User: An aspartate sits beside a patch of hydrophobic side chains on my target, a tail assembly chaperone from unclassified Caudoviricetes. How does my 86-residue minibinder meet this site?

Target: MRVKTKLSDYKTIIVPIEFNGEDFNLEIRSIASREFKEATSEYLALIDYAKNNEIELKESIEVDAGLGITHSKEIPTDYARKAMAILLSSLVVGWPFDEDLKEVILDNPELGELIDHEASALAEEFKRLKKI

Starting binder: SELEEFLKPFKKYGIYYLMFLAQEIIEIKKNNDLDDEEVQKELEKLKKEFEENLDAVVELNKILGDEDDDEDYKDVYEMGMKLVKN

Predicted structure:
């Protein structure tokens, strides 16, 4: 790019982890990164596609003690879990193992929590700098 | 509601991306000749991207229902107003 920018969508943090008995330095992007923005936009577009094609994500029926029937719309928890695993995996740079990172996150929620925490912390430094 | 809980992270993510876009605009203005046509094209592209993403965050904030208590939302909304005026 001819226009000069110095900004941090290339900024990452290195977090040491252990995976399958091996030490590995996990490189994590900011939640403010363009890669993460693209991942979130794809997921929201999928939700919008489902709504426009009348695909119901979940409905539950509540029945009161008298005879009333109420409806609520819920997003199924497996969609939410899968979406979060996909989103969190997009924050990792250079996953070298054969295992699919989103499946690793689904099976190891502590890893997902670590990724979210560190990626959010990178973005909070932006917030502190922007209060001027 | 479960819909609100599902959407809360996306409001946060949108807010932080807006903060990134604002800082990008500031850094480009600081590091380039503003008379350069390519610089102005890049700034206009980023301002448009900011406005579109702010519109999405505004809609998420309406769905989630608490504009007055979210300082991060207020910050990015104010940034948007300054960018429109400049």

Expert: Mostly through the first of its three helices. Binder K12 pairs with that aspartate, D116, while binder F6, F10, Y13, Y16 and F20 cover largely nonpolar surface. All structures and binding outcomes here are computed, and only experiments could confirm them. Each variant is compared with the template, the best design so far.

User: What does the binder mutation P9K do?

Expert: It is expected to enhance affinity, and becomes the template. P9, in helix 1, has no lasting target contact, whereas lysine lies against target M84 and forms a salt bridge with D116. Its hydrocarbon stem and positive tip plausibly suit this mixed surface, and removing proline may steady the helix.

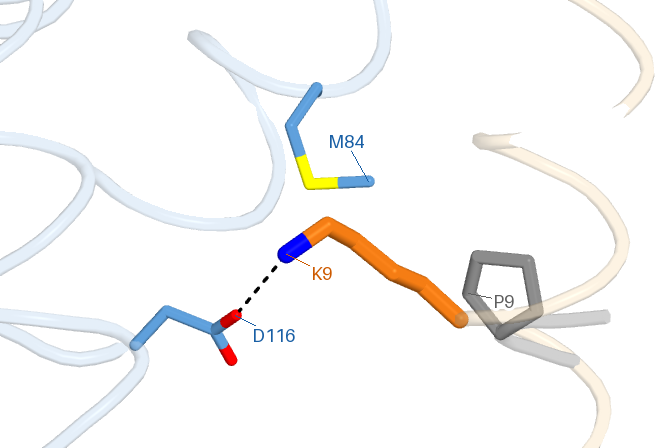
P9K is shown with the old side chain gray, the new one orange, and target M84 and D116 blue. Each close-up shows one of several predicted models, with close polar atoms joined by dashes; the description keeps to bonds found in a majority of the models.

User: What about M19F, E27D and N53Q together?

Expert: Predicted affinity is higher, so all three carry forward. E27 only grazes target T5, but the shorter D27 hydrogen-bonds to T5 and the K6 backbone. F19 keeps methionine's contacts with target F126 and K127, while Q53, in helix 2, gives up a hydrogen bond to target K37. No mutation can be credited separately.

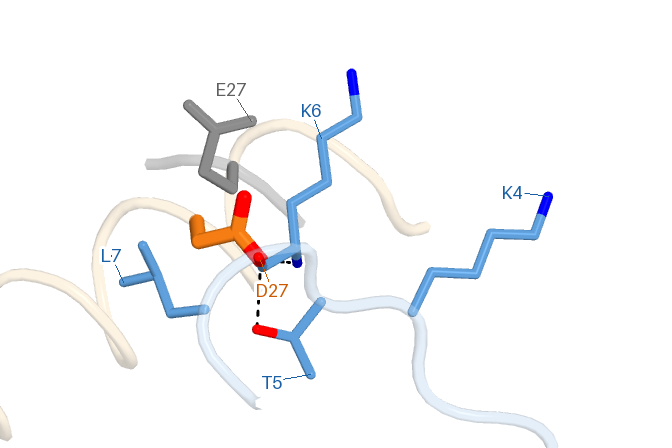
E27D appears with target K4, T5, K6 and L7.

User: And Y13R, Y17F and Q23F, all in helix 1?

Expert: This variant is far less likely to bind, by the model. In the template, Y13 touches target I31, F36 and D116, Y17 meets target I31 and K37, and Q23 meets target L7, F126 and L129. The variant cannot be placed reliably, so its contacts cannot assign blame.

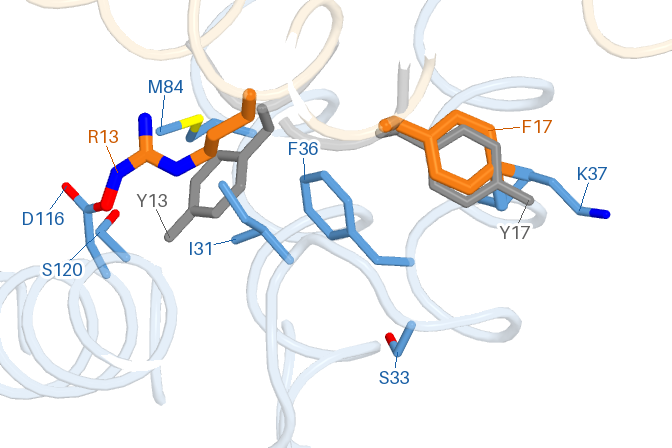
Y13R and Y17F appear with target I31, F36, K37 and D116.

User: How does E49Q in helix 2 fare?

Expert: It ranks far lower. Glutamate forms a salt bridge with target K37, while glutamine finds no stable partner. Since they are similar in size, the missing charge is the likely cause.

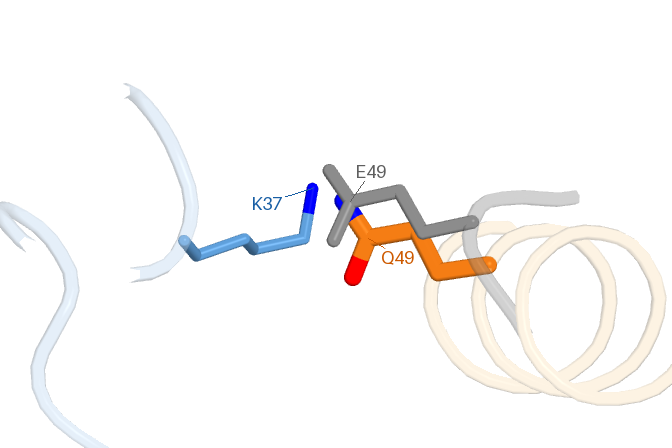
E49Q is shown with target K37.

User: What happens with F10V in helix 1?

Expert: Predicted affinity is about the same, and the template keeps F10. The ring rests against target Y43 and L87, whereas valine only brushes target L44 and L87. A smaller hydrophobic residue seems tolerated.

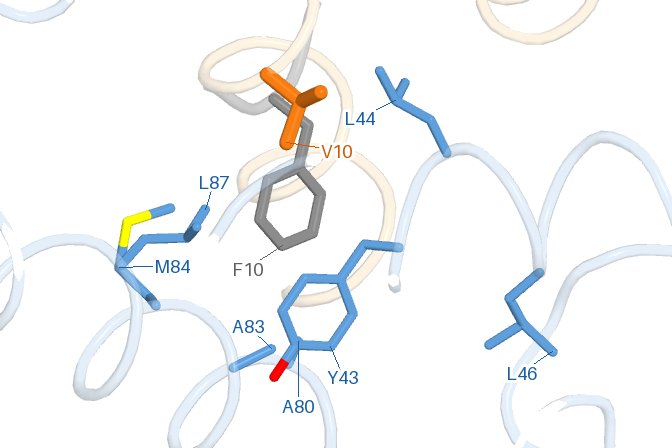
F10V appears among target Y43, L44, M84 and L87.

User: And A22K, farther along that helix?

Expert: It ranks about level and is not kept. Alanine hardly reaches target L129 and lysine makes no consistent contact, suggesting a peripheral position.

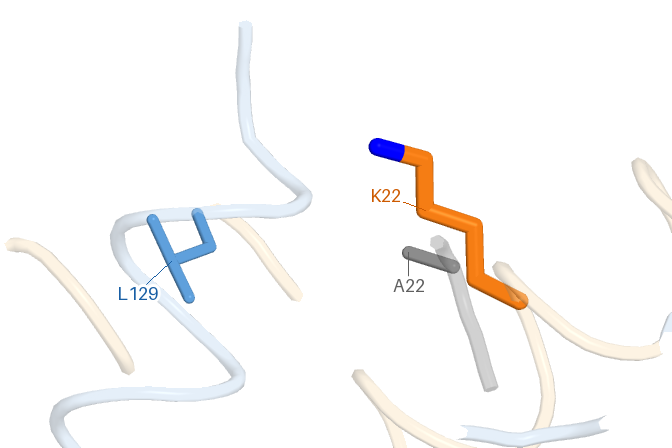
A22K is shown with target L129.

User: What if F19M restores the methionine?

Expert: It is predicted to bind about equally, so F19 stays. Methionine retains target K127 but loses F126. The earlier triple mutation therefore probably owes its gain to E27D, N53Q or both.

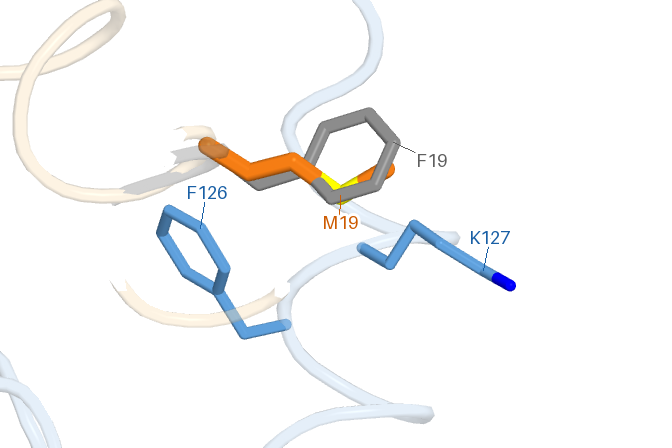
F19M appears with target F126 and K127.

User: What does E42T do in helix 2?

Expert: It is expected to reduce affinity sharply. Both residues touch target V3, so that contact doesn't explain it. Threonine's branched side chain may weaken the helix.

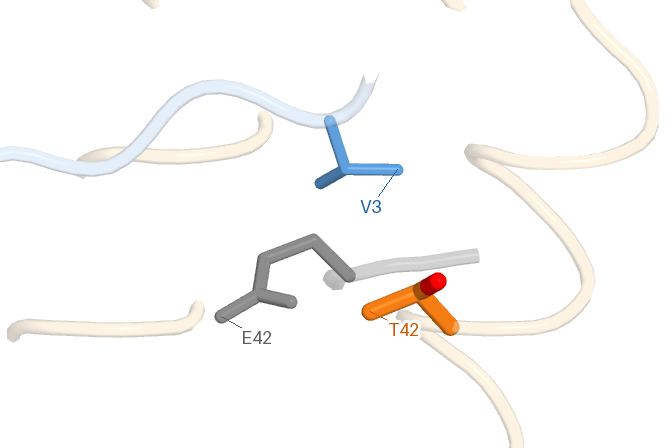
E42T is shown beside target V3.

User: And Y13R alone?

Expert: It is predicted to bind far worse, with no dependable placement on the target. Tyrosine lays its ring against target I31 and F36 and hydrogen-bonds to D116. Arginine could in principle pair with that aspartate, but probably puts charge into hydrophobic surroundings. This mutation could account for the loss in the variant that combines it with Y17F and Q23F.

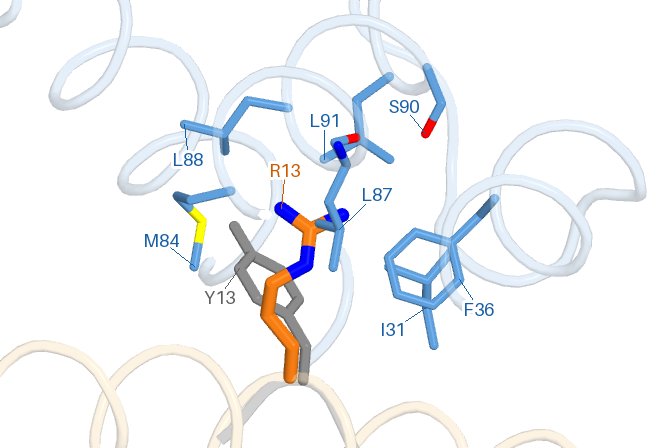
Y13R, laid onto the earlier design's pose, appears with target I31, F36, M84 and L87.

User: And Q23F alone?

Expert: Predicted affinity is lower. The ring keeps target F126 but trades L7 and L129 for K127, K130 and K131. Binder F19 and F20 both lose target F126, so the added bulk may disturb neighboring packing.

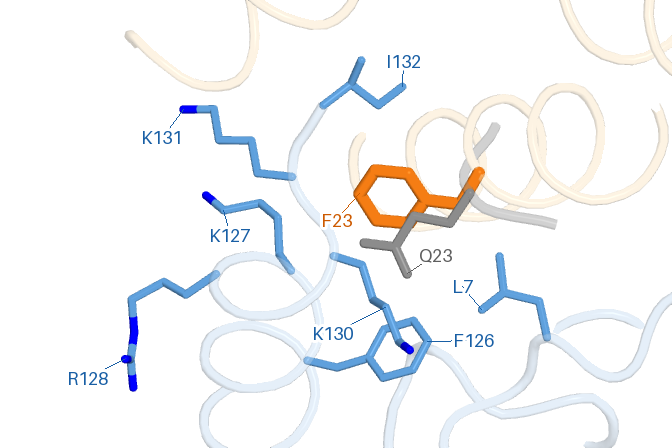
Q23F appears with target L7, F126, K127, K130 and K131.

User: How about E38F in helix 2?

Expert: The variant ranks much lower. Glutamate makes a salt bridge with target R2, while phenylalanine merely skims target V3. A charge pair is apparently lost with little packing in return.

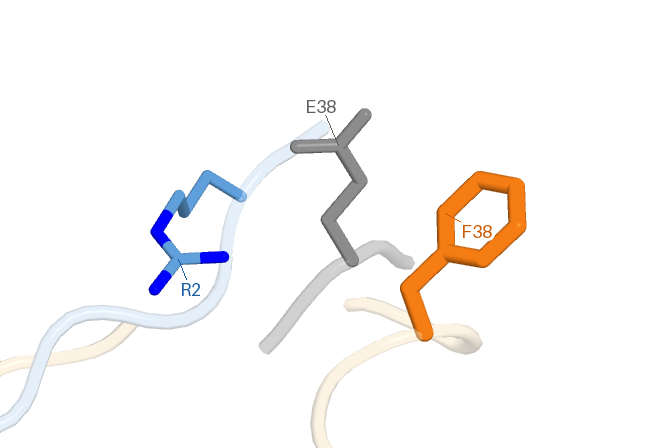
E38F is shown with target R2.

User: What about L3E, at the start of helix 1?

Expert: By the model, it is much less likely to bind. Either residue contacts target I75, but a carboxylate is presumably a poor partner for that nonpolar side chain.

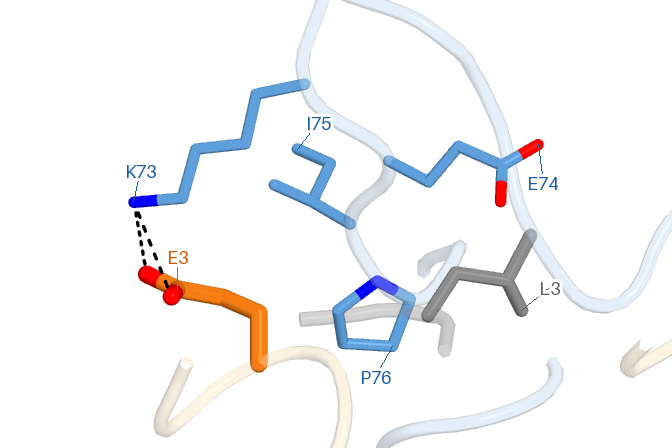
L3E appears with target K73, E74, I75 and P76, with the old binder laid onto the new pose.

User: What do N31K, N32S and E49M do together?

Expert: Predicted affinity is far lower, and the binder shifts. Loop residue N32 hydrogen-bonds to the backbone of target K4, which N31 lightly touches, whereas their replacements only graze target M1. M49 loses the salt bridge to target K37. That echoes E49Q, though the effects cannot be separated here.

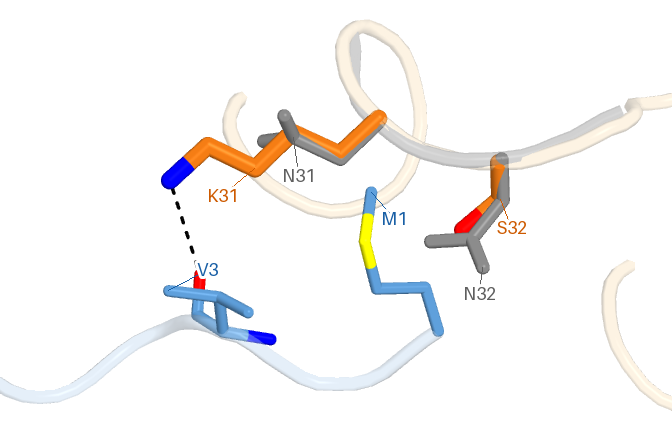
N31K and N32S appear with target M1 and V3, with the old binder laid onto the new pose.

User: And E24T in helix 1?

Expert: It is predicted to bind worse. Glutamate hydrogen-bonds to target T5, while threonine scarcely meets target T5 and L7, probably because it is too short.

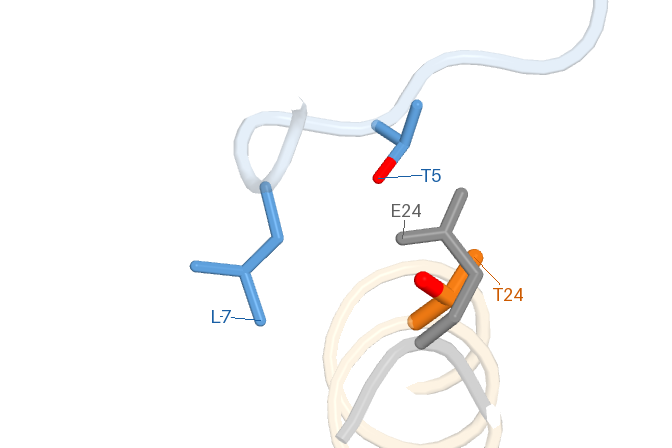
E24T is shown with target T5 and L7.

User: How does L60F in helix 2 compare?

Expert: It is expected to reduce affinity greatly. Both side chains rest on target I47, but the binder moves. The larger, rigid ring may not fit where leucine does.

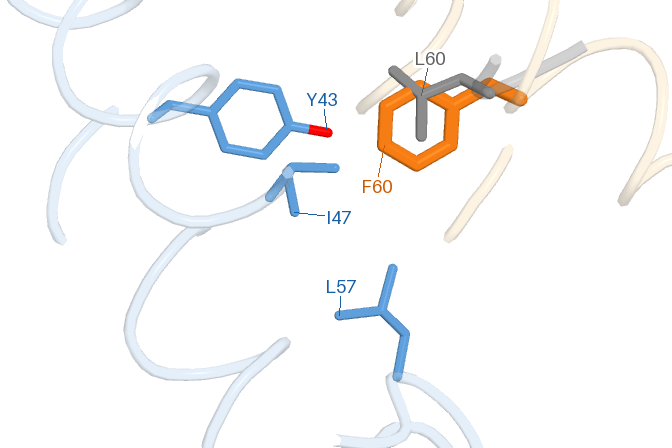
L60F appears with target Y43, I47 and L57.

User: What about Q53A in the same helix?

Expert: It ranks lower. Glutamine brushes target L44 and alanine brushes target K37, and such faint contacts don't explain the difference.

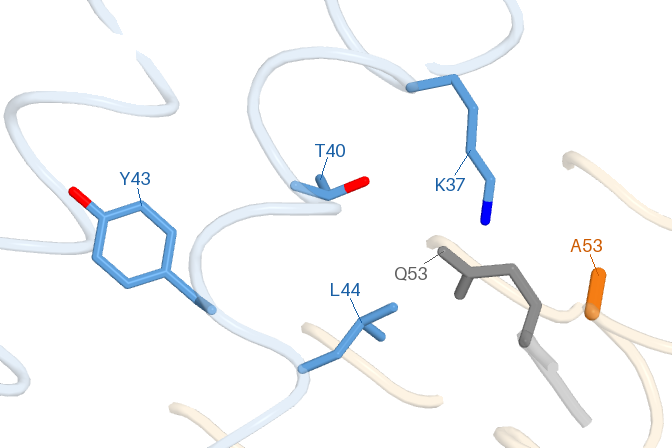
Q53A appears with target K37, T40, Y43 and L44.

User: And K9E?

Expert: It is predicted to bind much worse. Glutamate loses lysine's contact with target M84 and sets a negative charge beside D116. Together with P9K, this suggests that charge matters here, beyond simply removing proline.

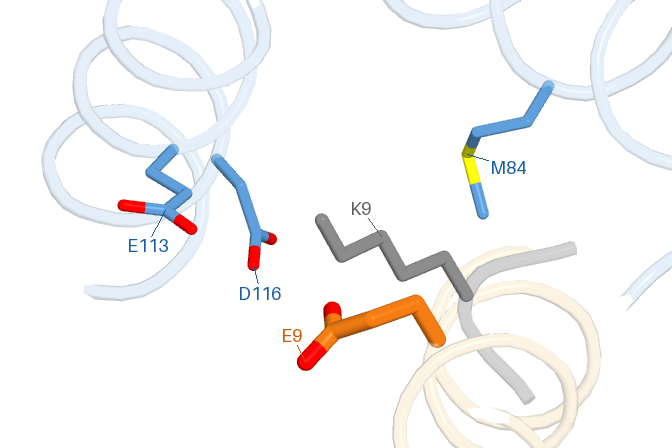
K9E is shown with target M84, E113 and D116.

User: What does Y17V do in helix 1?

Expert: It is predicted to bind better, and becomes the template. Valine keeps target K37 and exchanges I31 for F36. Binder F20 gains target S33 and binder L21 gains target K37, so the smaller residue may let the helix settle more snugly.

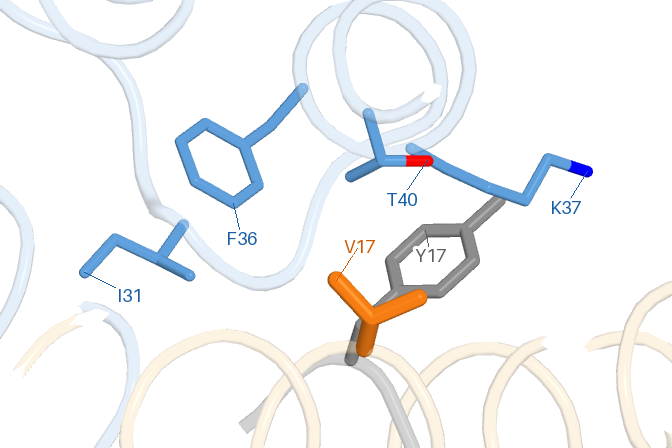
Y17V appears with target I31, F36, K37 and T40.

User: And F20I, one turn along?

Expert: Predicted affinity is lower. Phenylalanine spans target L7, Y10, A32, S33, R34 and F126, while isoleucine reaches only I31, A32 and F126. Binder E24 also loses a salt bridge to target R34. The broad ring seems to fill this space better.

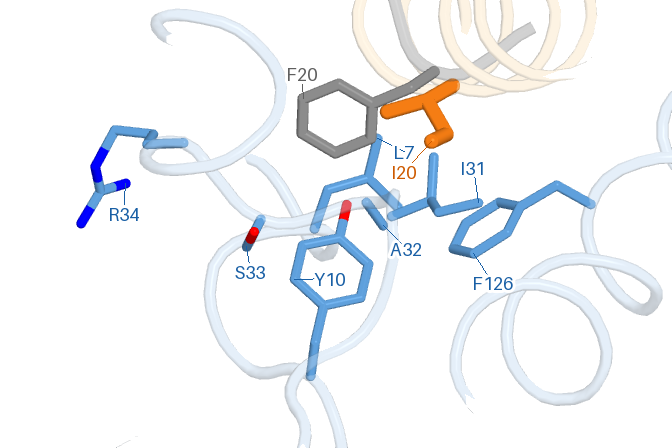
F20I appears among target L7, Y10, I31, A32, R34 and F126.

User: Which design ranks highest overall?

Expert: The one carrying P9K, Y17V, M19F, E27D and N53Q. It ranks far higher than the start, with a confidently predicted interface.

Final binder: SELEEFLKKFKKYGIYVLFFLAQEIIDIKKNNDLDDEEVQKELEKLKKEFEEQLDAVVELNKILGDEDDDEDYKDVYEMGMKLVKN

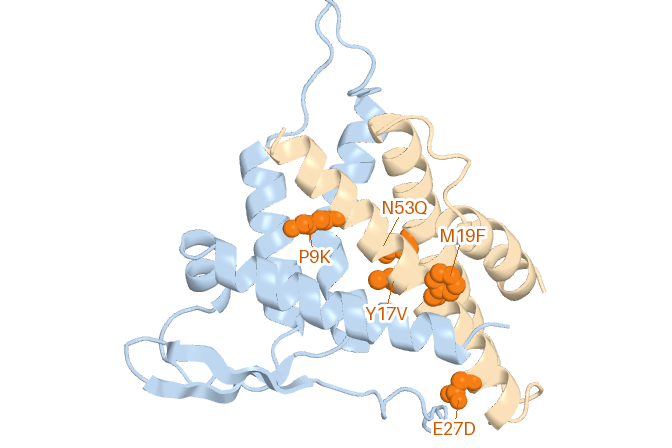
The final complex shows the target in pale blue and the binder in pale orange, with side chains that differ from the start as orange spheres.

User: So what does this target want from a binder?

Expert: The predictions favor a hydrophobic helix face bordered by matched charges. On the binder, that means tyrosine at 13 to reach both target F36 and D116, a broad ring at 20, compact valine at 17, lysine at 9 beside target D116, and leucines at 3 and 60 against target I75 and I47.

They also favor glutamates at binder 24, 38 and 49, facing the target's N-terminal stretch and its basic R34 and K37. Binder D27 and N32 hydrogen-bond to the target backbone, though neither is varied alone. Binder E42 and Q53 are preferred for unclear reasons, while positions 10, 19 and 22 tolerate the substitutions tried.

The predictions argue against acids at binder 3 or 9, arginine at 13, phenylalanine at 23 or 60, and removing the glutamates that pair with the target's positive charges.